# Side-chain swaps in an antibody Fv against a HicB antitoxin

The target is a bacterial HicB family antitoxin from a type II toxin-antitoxin system.

Target sequence: MKPDPRDYEIRIWHSAEKGDECFVAQAVEWPGIMAHGETREEAARQIQLALEGALQVAAEQGIKPPAPVLAHTSYTLQRRNCSTKPLRGAR

Starting Fv, numbered sequentially along each chain: VH: QVQLVQSGAEVKKPGASVKVSCKASGYTFTDYDMHWVRQAPGQGLEWMGYIMLADGLSKYNEKFKGKATMTSDTSASTAYMELSSLRSDDTAVYYCARFDIEKLKFDYWGQGTTVTVSS VL: DIVMTQSPSTLSASVGDRVTITCKASQSVLKSLAWYQQKPGKAPKLLISDASTLQSGVPSRFSGSGSGTEFTLTISSLQPDDFATYFCQQLYELPVTFGQGTKLEIK

The two are predicted to dock like this:
């Protein structure tokens, strides 16, 4: 099955390096797939585009992409119901 | 410049726990991830997992879930790995290694901490 | 998990020799492959990243090549300081995996 780009775990962080401030996004299971943006929202949009492109290239070249939801799925991961999760500030 | 200094060698009995420290200096601690790699006597290298220092989140190699716990103290620029319920086959040298997220490489390694588990 | 298999396991050579160490991956890792040198009692030292990118301070006699599933580390003229164990490592996906190592011994 071709992985769904939405199934990859994404980390996003603020990079405060001098002269190169931005938000960086990375696919956790596929470390080489990264993107950046001036806002967290833009970084999130860009990483999805990068994953879509990477999956297309992998399919065209017959390369097996890393499987999403890799290190935590089978053991202790608790999937959250995103439809009921409060916005960030509620924690 | 960049330096990772690990805590000293440990001798433990089966069933005990050990906590290895890795103190970083010469760079912004939270700009990098910290990985842990072990090497049993006469054996190759085995990746154990890492901690995302910007977020405090840890990811583990399946083999070491429940065995290892990776944490950090950002104010001390120090990463930790605790091994629980030690067995003789946990005898190894344990390394911390800095991961350059942007260049995708382990560019600096600690000197290693030998953990010996014997009865 | 991606299995990295090195050959040979042990290599005996003389100063001045050209040596080649091979690493095979169980699936394509593209160019996400690193080589490390390790001397007894010491931490691994990164030699090459991205299959062929030589790290700063590493002598130019070291070179790497390959992509996909087959990779080589070459030392063009072996020096006394080069007797060590060498590991390949993939970073295409988690978990990170290493080859079993190649011990390069003086003949």
């Amino acid at each position: 099955m071709k992985p769904d780009p939405r199934d990859y775990e994404i980390r996003i962080w603020h990079s405060a390096e001098k002269g190169d401030e931005c938000f960086v996004a990375q696919a956790v299971e596929w470390p080489g797939i990264m993107a950046h943006g001036e806002t967290r929202e833009e970084a999130a949009r860009q990483i999805q585009l990068a994953l879509e492109g990477a999956l297309q290239v992998a399919a065209e070249q017959g390369i097996k992409p890393p499987a999403p939801v890799l290190a935590h799925t089978s053991y202790t991961l608790q999937r959250r119901n995103c439809s009921t999760k409060p916005l960030r500030g509620a924690r | 410049q960049v330096q990772l200094v690990q805590s000293g060698a440990e001798v433990k009995k089966p069933g005990a726990s050990v906590k290895v420290s890795c103190k970083a200096s010469g760079y912004t601690f939270t700009d990098y991830d910290m990985h842990w790699v072990r090497q049993a006597p006469g054996q190759g290298l085995e990746w154990m997992g890492y901690i995302m220092l910007a977020d405090g989140l840890s990811k583990y190699n399946e083999k070491f879930k429940g065995k290892a716990t990776m944490t950090s103290d950002t104010s001390a620029s120090t990463a930790y790995m605790e091994l629980s319920s030690l067995r003789s086959d946990d005898t190894a040298v344990y390394y911390c290694a800095r991961f350059d997220i942007e260049k995708l490489k382990f560019d600096y390694w600690g000197q290693g901490t030998t953990v010996t588990v014997s009865s | 998990d991606i299995v990295m298999t090195q050959s040979p396991s042990t290599l005996s050579a003389s100063v001045g020799d050209r040596v080649t160490i091979t690493c095979k991956a169980s699936q394509s890792v593209l160019k996400s492959l690193a080589w490390y040198q390790q001397k007894p009692g010491k931490a691994p030292k990164l030699l090459i990243s991205d299959a062929s990118t030589l790290q700063s301070g590493v002598p130019s006699r070291f070179s790497g090549s390959g992509s996909g599933t087959e990779f080589t580390l070459t030392i063009s003229s072996l020096q006394p300081d080069d007797f060590a164990t060498y590991f390949c490592q993939q970073l295409y996906e988690l978990p990170v995996t290493f080859g079993q190592g190649t011990k390069l011994e003086i003949k």

All structures and binding changes here come from computer predictions, not from experiments.

## Step 1: Light E93R

With light E93R in CDR-L3, predicted affinity falls sharply. The glutamate rests against target Pro66, whereas the arginine variant cannot be placed reliably. The longer, oppositely charged side chain may fit this spot poorly.

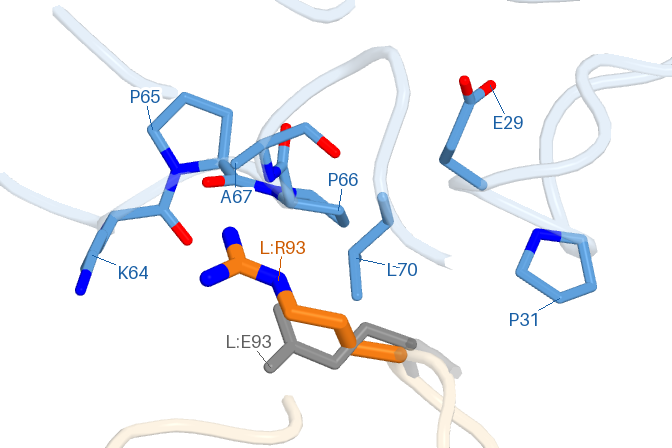
Light E93R laid onto the parent's pose, with the old side chain gray, the new one orange and target residues, including Pro65 and Pro66, blue. Dashes in these pictures mark polar contacts in a single prediction; the discussion ignores those that don't recur across predictions.

## Step 2: Light S28K

Light S28K in CDR-L1 leaves predicted affinity about level, so the parent stays. Serine only grazes target Ile63, and lysine merely brushes Ile63 and Gln61, suggesting that the extra length finds little to hold.

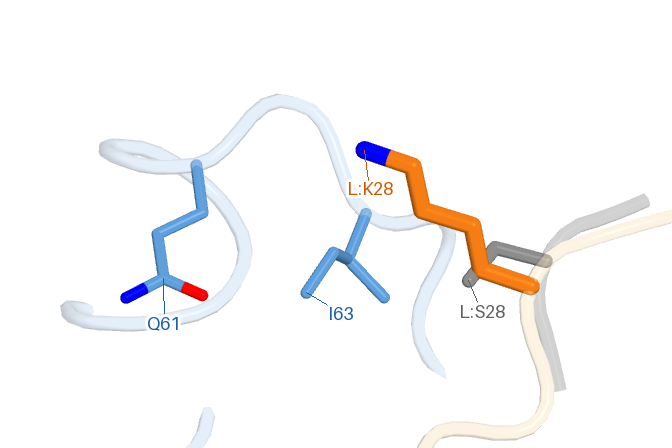
Light S28K beside target Gln61 and Ile63.

## Step 3: Heavy D55E

Predicted affinity rises with heavy D55E in CDR-H2, and this variant becomes the parent. Both acids form a salt bridge with target Arg11, but glutamate also packs against it. Its extra methylene probably adds contact while preserving the charge pair.

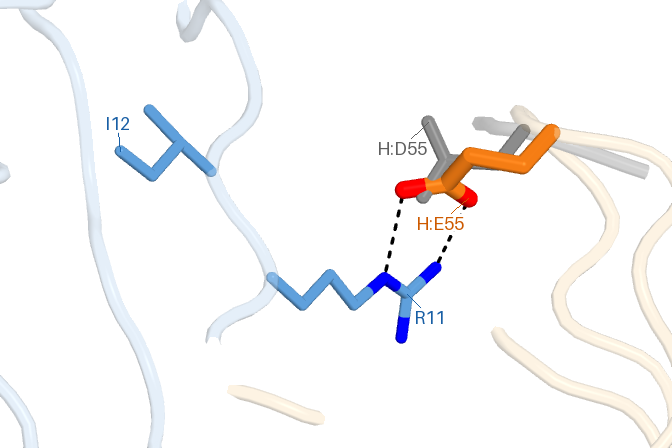
Heavy D55E with target Arg11 and Ile12.

## Step 4: Light Y92E

Light Y92E in CDR-L3 makes the Fv much less likely to bind, by the model. Tyrosine lies against target Trp30 and Pro66 and hydrogen-bonds to the Lys64 backbone. The variant has no dependable pose, plausibly because a carboxylate replaces a broad ring on a largely nonpolar surface.

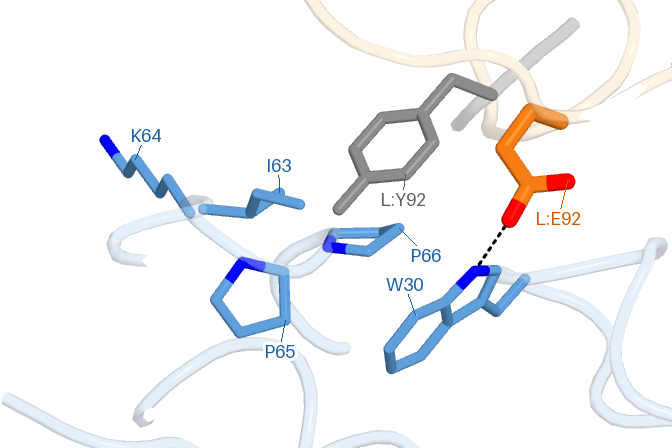
Light Y92E near target Trp30, Lys64 and Pro66.

## Step 5: Light Y92L

Swapping in leucine, light Y92L, also lowers predicted affinity steeply. The model finds no convincing arrangement for the complex. Hydrophobicity alone seems insufficient: leucine has neither a flat ring for target Trp30 and Pro66 nor a side chain able to hydrogen-bond.

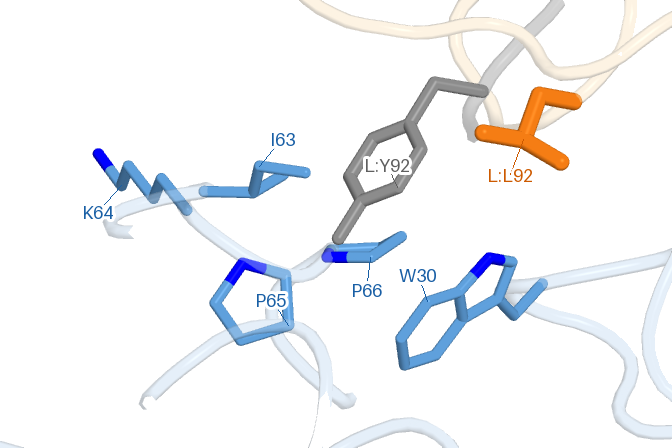
Light Y92L with target Trp30, Lys64 and Pro66.

## Step 6: Heavy L57I and light L94F

Together, heavy L57I in CDR-H2 and light L94F in CDR-L3 raise predicted affinity greatly, and both are carried forward. Heavy position 57 stays peripheral, skimming target Tyr75 and Gln78 before and only Tyr75 after. Light Leu94 sits against target Val28, while Phe94 meets Pro31. Elsewhere, heavy Glu102 gains a hydrogen bond to target Trp13.

Aromatic rings often pair well with proline, but neither swap is tested alone, so the gain belongs to the pair.

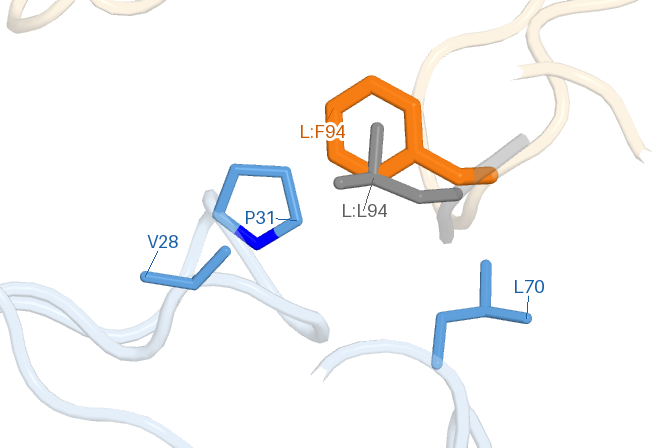
Light L94F among target Val28, Pro31 and Leu70.

## Step 7: Light L91D

Predicted affinity drops far below the new parent's with light L91D in CDR-L3. Leucine presses on target Pro31, while aspartate makes no lasting contact. Packing also disappears between light Phe94 and target Pro31, heavy Leu104 and target Met34, and light Ser28 and target Ile63. A charge in this nonpolar patch appears to unsettle the wider interface.

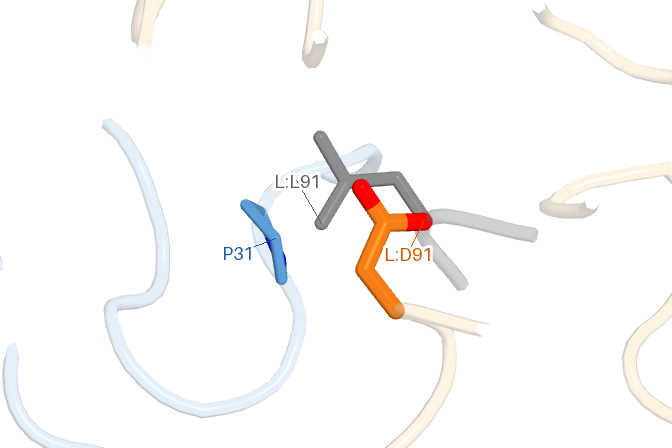
Light L91D beside target Pro31.

## Step 8: Heavy G56A and light E93L

Combining heavy G56A in CDR-H2 with light E93L makes binding far less likely, by the model. Heavy Gly56 has no stable target contact, and light Glu93 leans on target Pro66. The variant lacks a trustworthy pose, so this step cannot separate lost glycine flexibility from the loss of the glutamate.

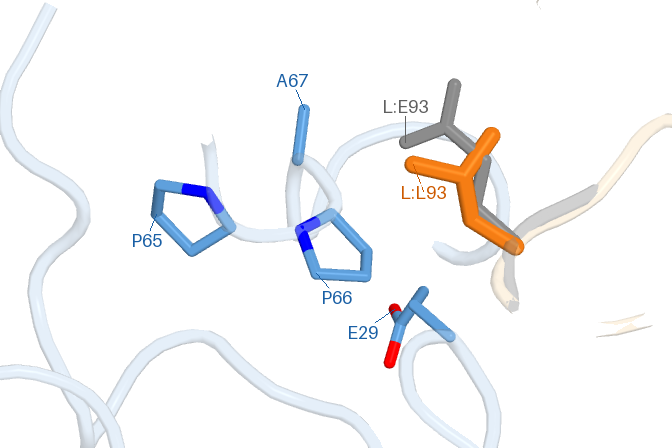
Light E93L laid onto the parent's pose, near target Glu29 and Pro66.

## Step 9: Heavy E55D and E102T

Heavy E55D, paired with heavy E102T in CDR-H3, lowers predicted affinity. The Fv shifts, and Asp55 keeps neither the salt bridge nor the packing with target Arg11. Glu102 packs against and hydrogen-bonds to target Trp13, whereas Thr102 only brushes Trp13 and Met34. Light Tyr92 also leaves target Trp30. These losses apparently outweigh any relief from removing a negative charge near target Glu17.

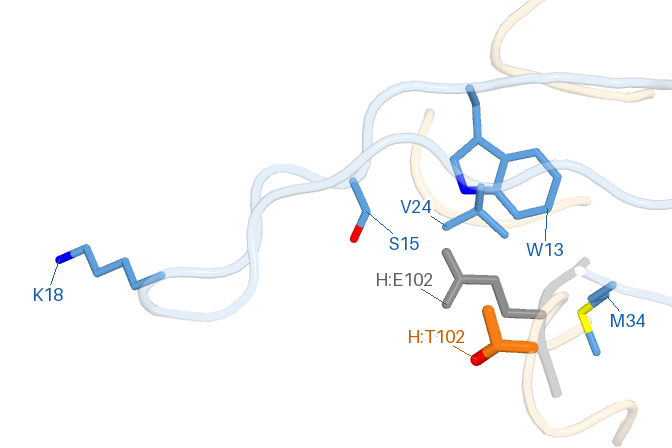
Heavy E102T with target Trp13 and Met34.

## Step 10: Heavy Y50A and L104F

A large fall in predicted affinity follows heavy Y50A in CDR-H2 plus heavy L104F in CDR-H3. In the parent, Tyr50 just reaches target Val28 and Leu104 nestles against target Pro31 and Met34. The variant's placement is uncertain. A cavity at 50, crowding at 104, or both could be responsible.

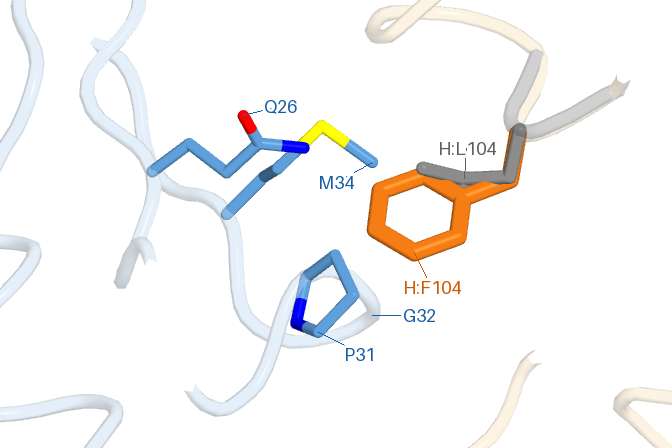
Heavy L104F laid onto the parent's pose, beside target Pro31 and Met34.

## Step 11: Heavy E55K and K59M

With heavy E55K and K59M, both in CDR-H2, the model finds binding much less likely. The salt bridges from Glu55 to target Arg11 and from Lys59 to target Glu9 vanish, as does the packing of Lys59 on target Val28. In the altered pose, Lys55 grazes target Ala90 and Met59 rests on target Leu70. The charge pairs probably help orient this loop.

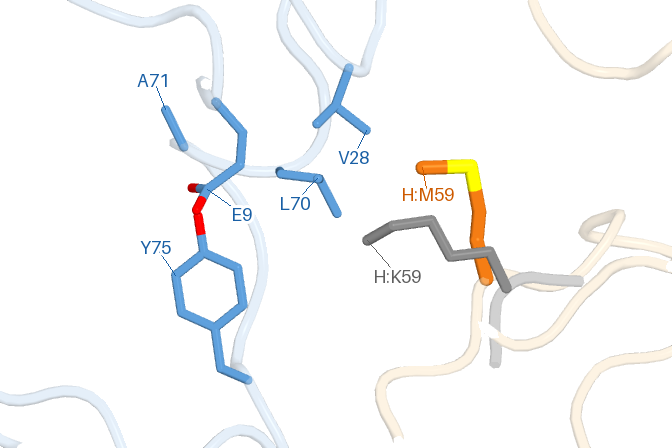
Heavy K59M with target Glu9, Val28 and Leu70.

## Step 12: Heavy Y50W

Predicted affinity hardly moves with heavy Y50W, and the swap is not kept. The larger ring turns a glancing contact with target Val28 into real packing, but the Fv moves and light Tyr92 loses target Trp30. Gain and loss may cancel.

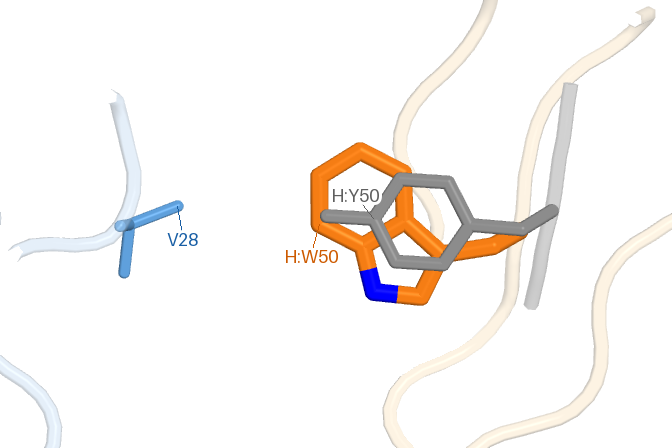
Heavy Y50W beside target Val28.

## Step 13: Light E93L

On its own, light E93L cuts predicted affinity severely. Glutamate contacts target Pro66, but with leucine no reliable complex emerges. This swap is enough to account for a loss like that in step 8, although that does not show heavy G56A to be harmless.

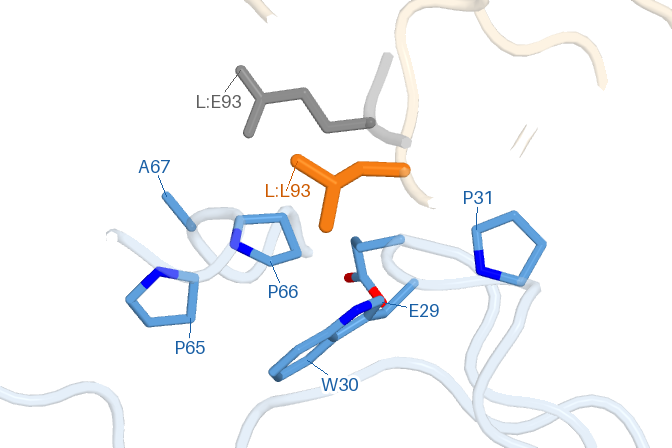
Light E93L near target Trp30, Pro65 and Pro66.

## Step 14: Light E93F

Light E93F leaves the Fv far less likely to bind, by the model. Phenylalanine keeps target Pro66 and adds Trp30 and Pro65, but the pose changes. Light Tyr92 loses target Pro66 and its bond to the Lys64 backbone, and light Leu30 loses target Ile63.

The ring seems to gain contacts at its neighbors' expense. Why glutamate outperforms arginine and leucine too is unclear from the contacts.

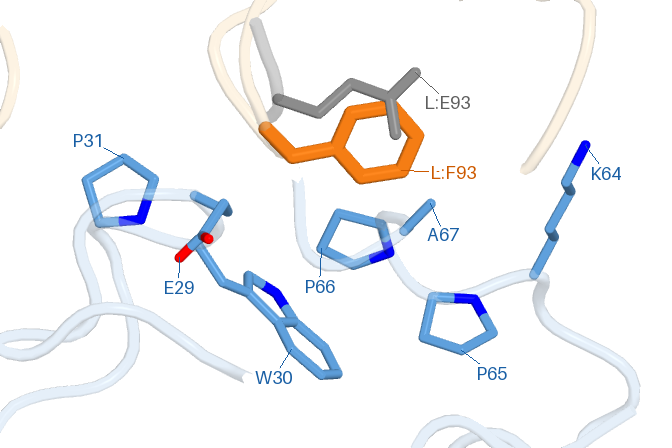
Light E93F among target Trp30, Pro65 and Pro66.

## Step 15: Light L30V

After light L30V in CDR-L1, predicted affinity is essentially unchanged, and the parent is retained. Both side chains sit against target Ile63, so a smaller aliphatic group appears sufficient.

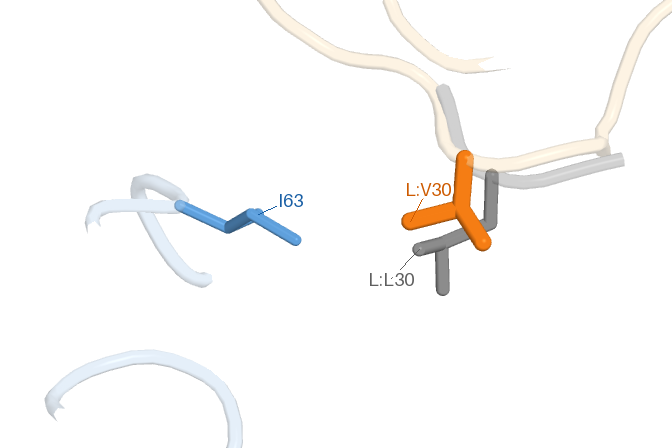
Light L30V beside target Ile63.

## Step 16: Heavy D33E and E102Q

Heavy D33E in CDR-H1 and heavy E102Q together send predicted affinity sharply down. Glu33 preserves the salt bridge to target Arg11, but the Fv repositions. Gln102 loses glutamate's hydrogen bond and packing with target Trp13, only skimming it along with Ser15, Val24 and Met34. Heavy Ile101 also loses its backbone hydrogen bond to target Gln26. Either swap could disturb the geometry, conservative as both look.

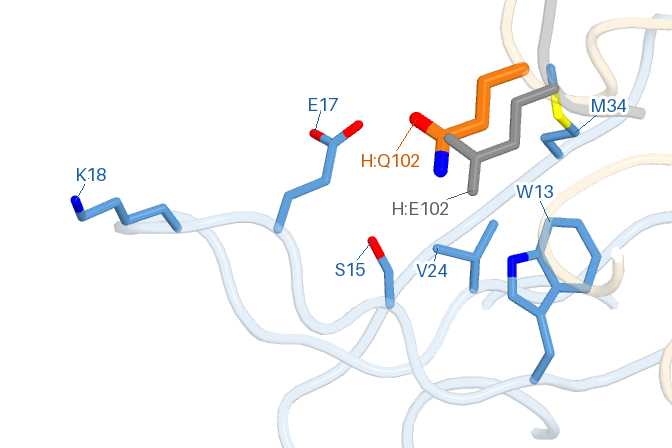
Heavy E102Q with target Trp13, Ser15, Val24 and Met34.

## Step 17: Light Y92S

Predicted affinity falls a long way with light Y92S. Serine makes only faint contact with target Trp30, Pro31 and Pro66, and the bond to the Lys64 backbone is gone. As the pose moves, light Ser28 and Leu30 lose their packing with target Ile63. Like glutamate and leucine, serine presumably cannot match tyrosine's ring and reach.

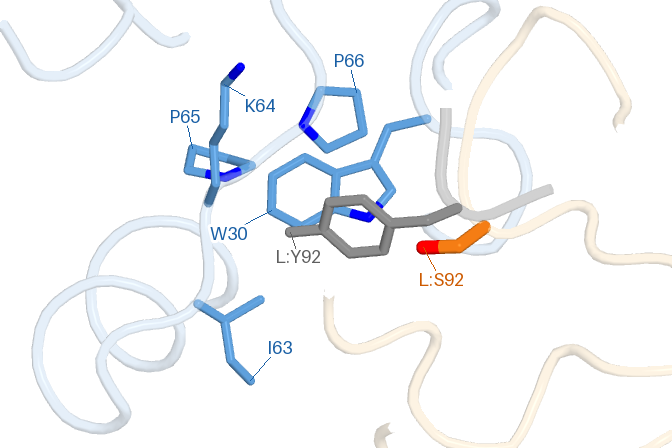
Light Y92S near target Trp30, Lys64 and Pro66.

## The resulting design

The best design is the step 6 variant, carrying heavy D55E, heavy L57I and light L94F. Its predicted affinity is far above that of the start, and its interface is modelled with moderate confidence.

Final sequence: VH: QVQLVQSGAEVKKPGASVKVSCKASGYTFTDYDMHWVRQAPGQGLEWMGYIMLAEGISKYNEKFKGKATMTSDTSASTAYMELSSLRSDDTAVYYCARFDIEKLKFDYWGQGTTVTVSS VL: DIVMTQSPSTLSASVGDRVTITCKASQSVLKSLAWYQQKPGKAPKLLISDASTLQSGVPSRFSGSGSGTEFTLTISSLQPDDFATYFCQQLYEFPVTFGQGTKLEIK

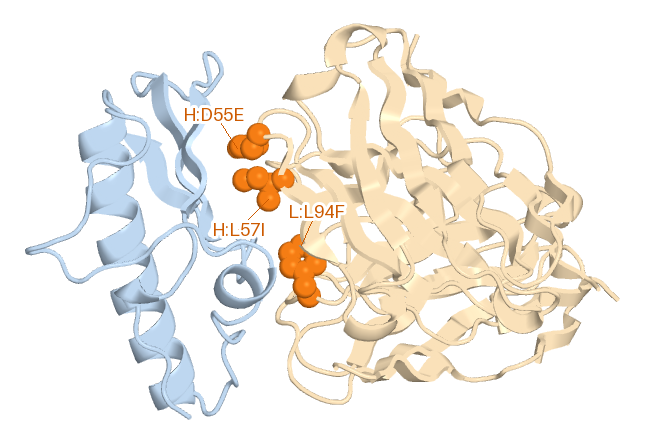
The final complex, with the target pale blue, the binder pale orange and side chains that differ from the start as orange spheres.

## What this target wants from a binder

On the heavy chain, the predictions favor complementary charges: Asp33 and Glu55 for target Arg11, and Lys59 for target Glu9. At 55, glutamate does better than the shorter aspartate. They also favor keeping heavy Glu102 on target Trp13, despite nearby Glu17, and heavy Leu104 on target Pro31 and Met34. Positions 33, 59, 102 and 104 change only in paired swaps, so their individual roles are less certain.

On the light chain, the predictions favor nonpolar Leu91 and Phe94 around target Pro31, the latter tested only alongside heavy L57I. Light Tyr92, against target Trp30, Lys64 and Pro66, and light Glu93, against Pro66, far outrank every replacement tried. There is some freedom for lysine at light 28, valine at light 30 and tryptophan at heavy 50.

By the model, the things to avoid are an acid at light 91, replacing light Tyr92 or Glu93, removing both CDR-H2 salt bridges, and adding bulk that costs neighboring residues their contacts.